The target was the phage head closure protein from Jeotgalibaca porci.

Target sequence: MALKFKIPIRIEKINRRTEDWEPYIDQLRANINKKRTDNEYLDAGAVQTRRTLVFEVRYQPLLNEISHEAQLFRIMYDGGEYQIVDYDDFQERHKVVKLLGVHV

Starting nanobody, numbered sequentially rather than by an antibody scheme: QVKLQQSGGGLVQPGGSLRLSCAASESIASFNVLGWYRQAPGNQRELVATIQRSGTTYYADSVKGRFTISRDNAKNTVYLQMNNLEPGDTAVYYCNLFDYDDDGDYSEYWGQGTQVTVSS

All structures and outcomes here were computed, and none was confirmed by experiment.

## Round 1: Y58W and F98P

By the model's reckoning, Y58W with F98P made a far weaker binder than the starting design, which remained the incumbent. Binder Y58 in CDR2 had hydrogen-bonded to target K13 and lain against K13 and Y24, while F98 in CDR3 had covered target Q60 and P61. The variant could not be placed reliably, and either edit may have been responsible.

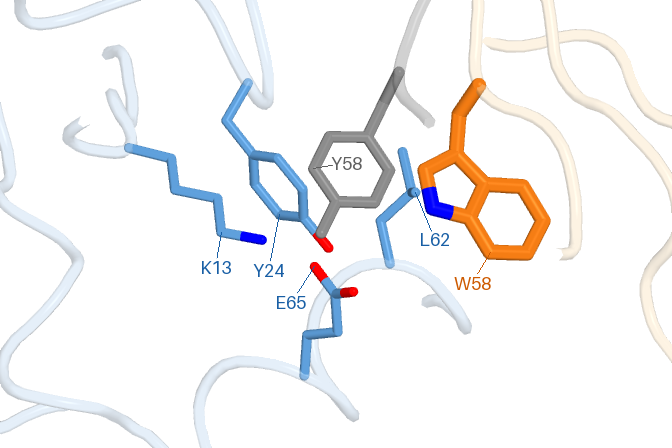
Y58W near target K13, Y24, L62 and E65, with the old side chain gray, the new one orange and target residues blue. Dashes in these pictures mark polar contacts in a single prediction; the text counts only contacts that most of the models share.

## Round 2: Y100R

Y100R, in CDR3, was predicted to benefit binding and was carried forward. Like tyrosine, arginine rested against target R58 and Y59, but it hydrogen-bonded only to the Y59 backbone, where tyrosine had bonded to both. Binder V33 also gained contact with target P61. With the new positive charge sitting close to target R58, the contacts did not readily explain the gain.

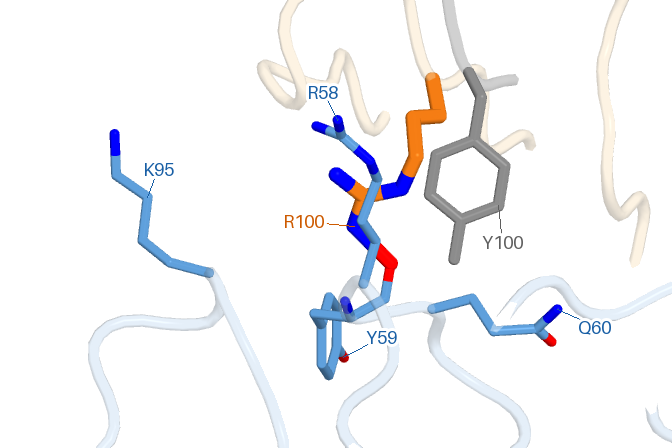
Y100R beside target R58, Y59, Q60 and K95.

## Round 3: T50L

The prediction classed T50L as strongly affinity-reducing. The small CDR2 threonine had sat against target L62, and with leucine no convincing complex emerged. Although leucine would suit a hydrophobic neighbour chemically, there was probably too little room for it.

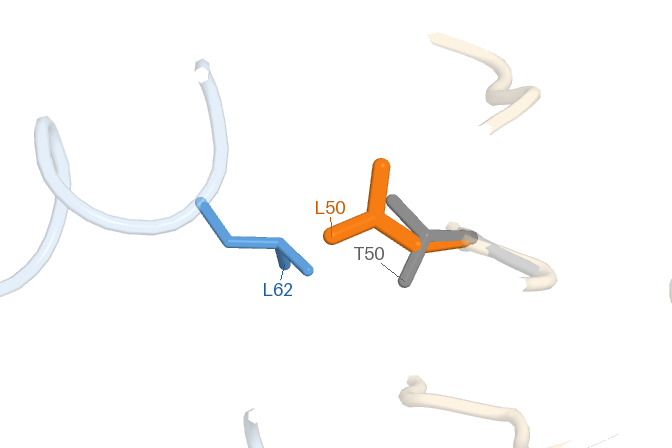
T50L, overlaid on the earlier pose, beside target L62.

## Round 4: Q52T

Modelled binding strength was far lower with Q52T than for the incumbent. This CDR2 glutamine had hydrogen-bonded to the backbone of target Y24 and leaned on L62. The variant had no dependable pose, perhaps because threonine was too short to reach that backbone.

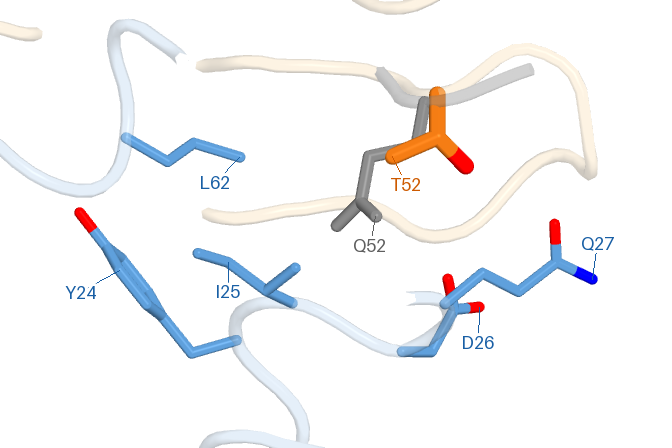
Q52T, overlaid on the earlier pose, near target Y24, D26 and L62.

## Round 5: Y58F

Y58F showed a large loss in predicted affinity. The ring still lay against target K13 and Y24, but without the hydroxyl it could not hydrogen-bond to K13. The pose shifted, binder T50 and Q52 lost target L62, and binder V33 lost target P61. The hydroxyl apparently helped hold the whole binder in register.

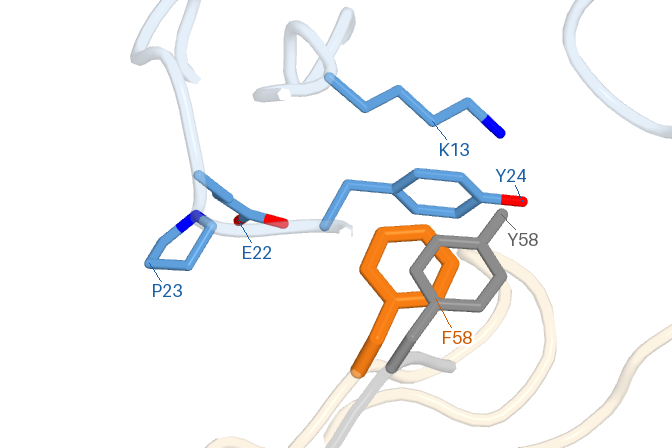
Y58F beside target K13 and Y24.

## Round 6: Y106V

Carrying Y106V, the binder was expected to attach less firmly. The CDR3 tyrosine had rested on target Y59 and H94, whereas valine made no lasting contact, probably for lack of reach. Binder D105 also lost its salt bridge to target K95, and binder V33 its contact with target P61.

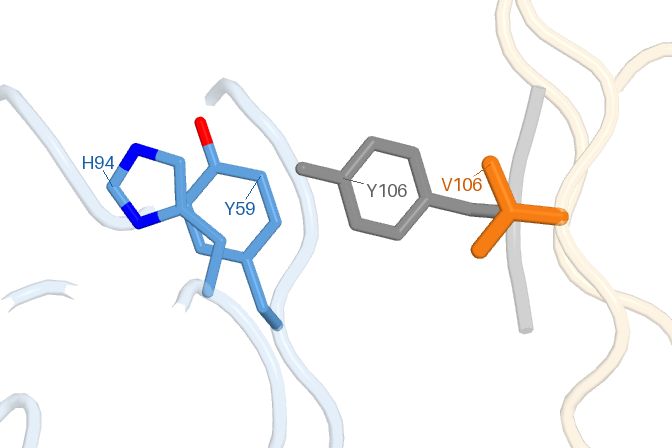
Y106V near target Y59 and H94.

## Round 7: Y58L

The model made Y58L a much weaker binder than the incumbent. Leucine offered neither a hydroxyl for target K13 nor a flat ring for target Y24, and the binder found no reliable placement. Together with Y58F, this suggested that hydrophobic bulk alone was insufficient here.

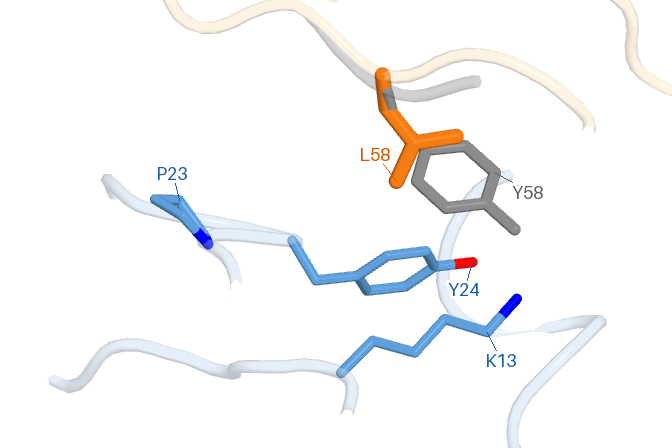
Y58L near target K13, P23 and Y24.

## Round 8: F98W

F98W was predicted to be highly detrimental to binding. Tryptophan touched the same target residues as phenylalanine, Y59, Q60 and P61, but binder V33 lost target P61, and binder T50 and Q52 lost target L62. The larger ring may have propped the neighbouring surfaces apart.

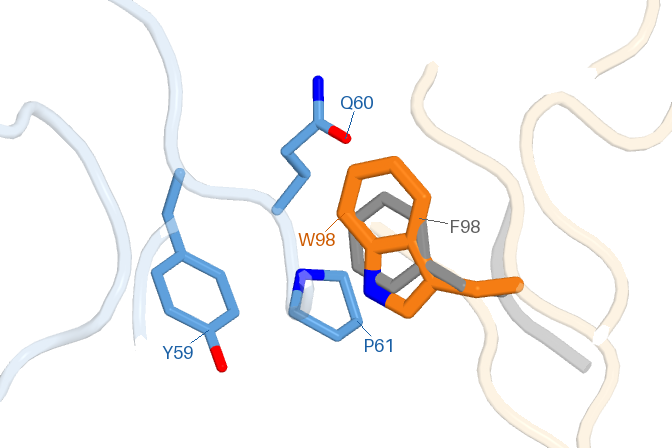
F98W beside target Y59, Q60 and P61.

## Round 9: T56L

T56L was computed to enhance affinity, and the variant became the incumbent. The CDR2 threonine had touched only target D26, with which it shared a hydrogen bond. Leucine gave up that bond but spread across target P23, Y24, I25 and D26. Covering this largely nonpolar stretch seemed to outweigh both the lost bond and binder V33's separation from target P61.

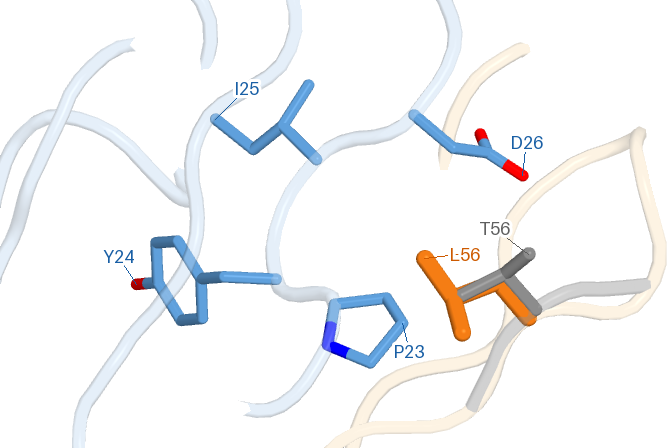
T56L beside target P23, Y24, I25 and D26.

## Round 10: F98M and G104T

Predicted binding strength fell far below the incumbent's with F98M and G104T, both in CDR3. Methionine kept only target Q60 of the ring's partners. Threonine, like glycine, grazed target R58, and also brushed A2, L3 and K4. In the shifted pose, binder Y37 and Q52 found new contacts, but binder V33 and T50 left target L62, and binder L47 left target E65. The two edits' effects could not be separated.

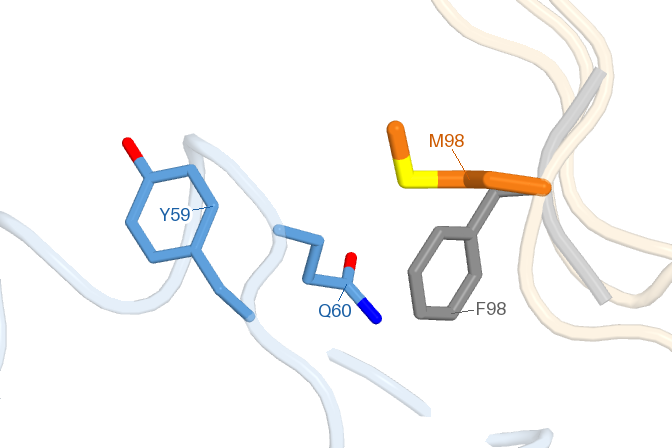
F98M near target Y59 and Q60, with the old binder overlaid on the new pose.

## Round 11: Q52I and G104I

The Q52I and G104I variant suffered a large loss in computed affinity. I104 reached target F5 and K95, which glycine had not. I52, however, could not hydrogen-bond to the target Y24 backbone and only skimmed D26 and L62. Binder V33 lost target L62, and binder L56 lost target I25. Q52T made position 52 the likelier cause, though this pairing could not establish that.

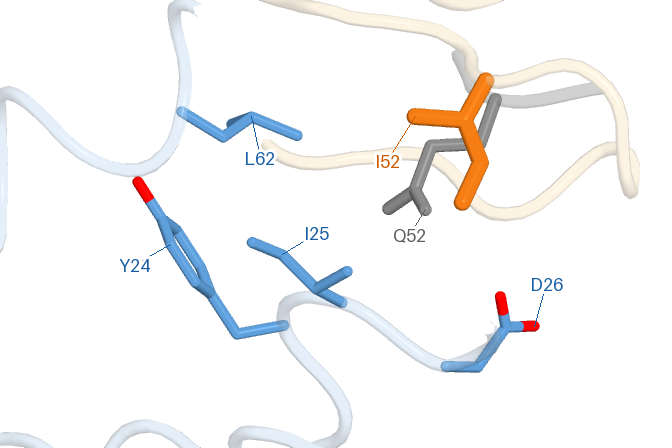
Q52I near target Y24, I25, D26 and L62.

## Round 12: S54P

With S54P, the binder was expected to hold the target far less firmly. The CDR2 serine had hydrogen-bonded to target D26, and the proline variant gave no trustworthy pose. Proline cannot donate a hydrogen bond and also restricts the backbone, so it may have distorted the loop as well.

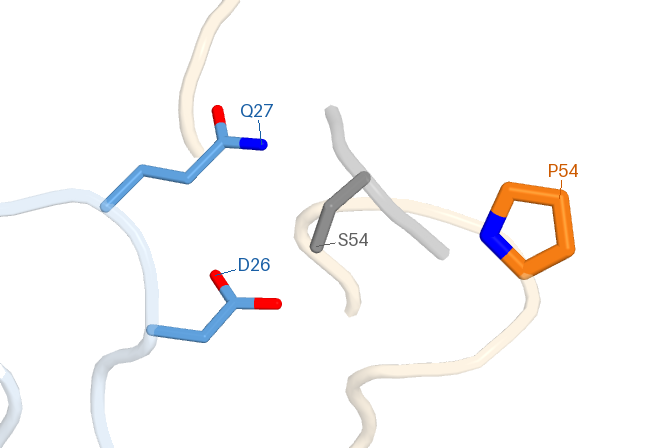
S54P, overlaid on the earlier pose, near target D26 and Q27.

## Round 13: S54K and Y106F

By the model's estimate, S54K with Y106F bound far more weakly than the incumbent. The edits replaced the serine bonded to target D26 and removed the hydroxyl from the ring resting on target Y59 and H94. Lysine might in principle pair with aspartate, but no credible complex formed, and neither edit could be singled out.

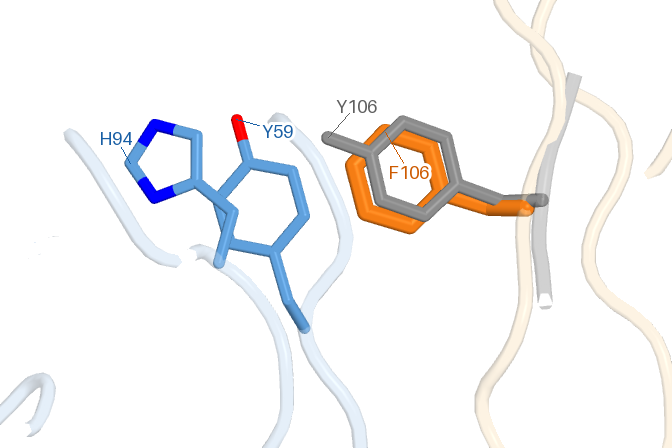
Y106F, overlaid on the earlier pose, near target Y59 and H94.

## Round 14: V33M

V33M, in CDR1, was predicted to hurt binding. Valine had touched target L62, and methionine extended this to Q60 and P61. Binder Y58 gained contact with target L62 while binder T50 lost it, and binder R100 moved close to the like-charged target R58. The longer side chain may have disturbed an already snug fit.

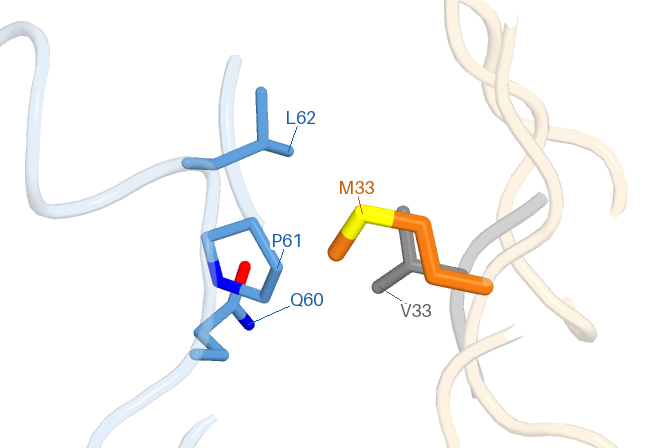
V33M beside target Q60, P61 and L62.

## Round 15: N32E and G104M

The model classed N32E with G104M as affinity-enhancing, and both edits were carried forward. In CDR1, asparagine had made no stable contact, and glutamate only brushed target Q60. Where glycine had grazed target R58, methionine settled against target F5, K95 and V96. The backbone of binder D103 gained a hydrogen bond to target R58, though binder R100 also drew near that positive charge. The new nonpolar packing was a plausible source of the gain, but neither edit was tested alone.

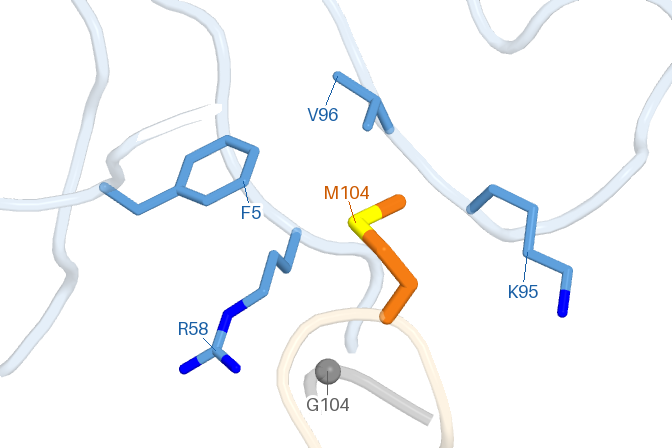
G104M among target F5, R58, K95 and V96.

## Round 16: L56S

Modelled binding strength was lower with L56S than for the incumbent. Serine restored a hydrogen bond to target D26 but gave up leucine's packing against P23, I25 and D26. As with threonine, a small polar side chain seemed worth less here than hydrophobic coverage.

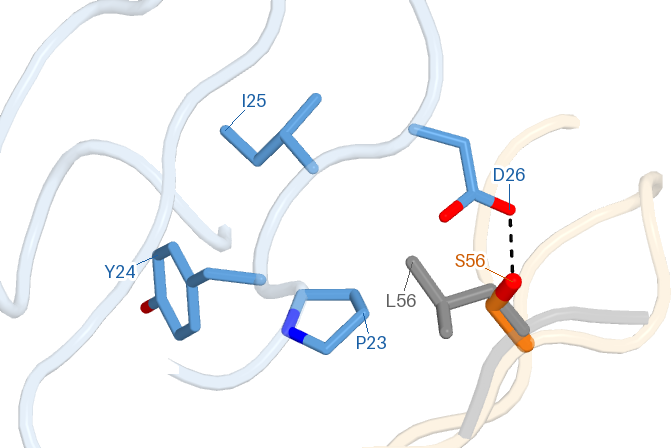
L56S near target P23, Y24, I25 and D26.

## Round 17: R100Y

The reversion R100Y left predicted affinity about unchanged, and the incumbent kept its arginine. Tyrosine still lay against target R58, without the charge repulsion but also without the bond to the target Y59 backbone. The backbones of binder D101 and D105 took over from D103 in hydrogen-bonding to target R58. Arginine's earlier advantage thus appeared to depend on the surrounding sequence.

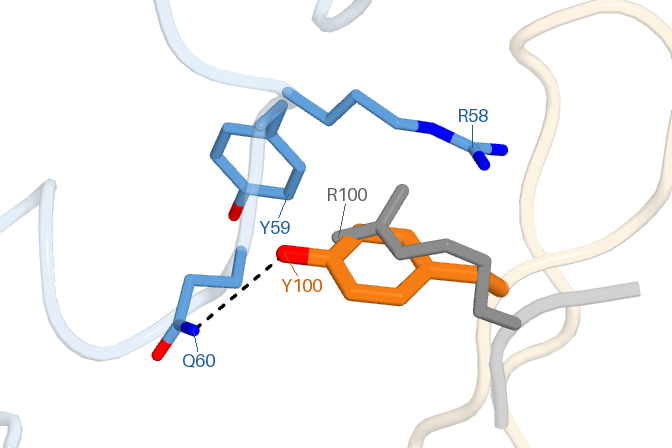
R100Y beside target R58, Y59 and Q60.

## Round 18: L56P and Y106L

Carrying L56P and Y106L, the binder was expected to attach far less firmly. Proline lost target P23 and I25 and scarcely reached D26. L106 still touched target H94 but lost tyrosine's bond to its backbone and the contact with target Y59. Binder Q52, S54 and D103 all lost their hydrogen bonds, which new contacts from binder V33 and M104 evidently did not offset. Either edit could have contributed.

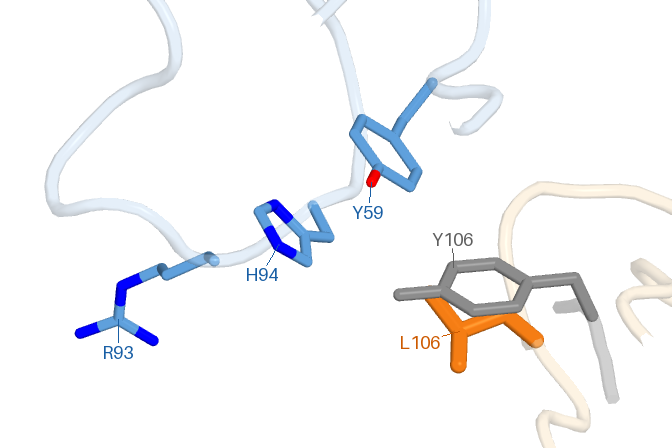
Y106L near target Y59, R93 and H94.

## The best design and what the target wants

The best design carried N32E, T56L, Y100R and G104M. It was predicted to bind far better than the start, with a confidently modelled interface.

Its sequence: QVKLQQSGGGLVQPGGSLRLSCAASESIASFEVLGWYRQAPGNQRELVATIQRSGLTYYADSVKGRFTISRDNAKNTVYLQMNNLEPGDTAVYYCNLFDRDDDMDYSEYWGQGTQVTVSS

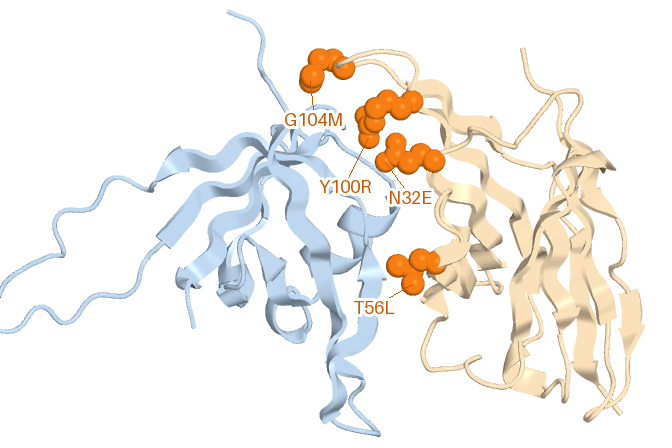
The whole final complex, with the target pale blue, the binder pale orange and side chains that differ from the start as orange spheres.

The predictions favored keeping three hydrogen-bonding side chains in CDR2: Y58 for target K13, Q52 for the target Y24 backbone and S54 for target D26. Every variant altering one of them fared far worse. Position 56 differed, favoring leucine across target P23 and I25 over a small hydroxyl-bearing residue.

Around target P61 and L62, the predictions favored compact V33 and T50 and a phenylalanine at 98, and enlarging any of them was unfavorable. The framework added untested contacts, from binder L47 to target E65 and through a salt bridge from binder K64 to target E22.

In CDR3, the predictions favored tyrosine at 106 against target Y59 and H94. Methionine at 104, reaching target F5, K95 and V96, was supported only alongside E32, and position 100 ultimately accepted arginine or tyrosine. The changes to avoid were removing the CDR2 hydrogen bonds at 52, 54 and 58, crowding target L62, shortening residue 106 and introducing proline at the interface, which appeared only in much poorer variants.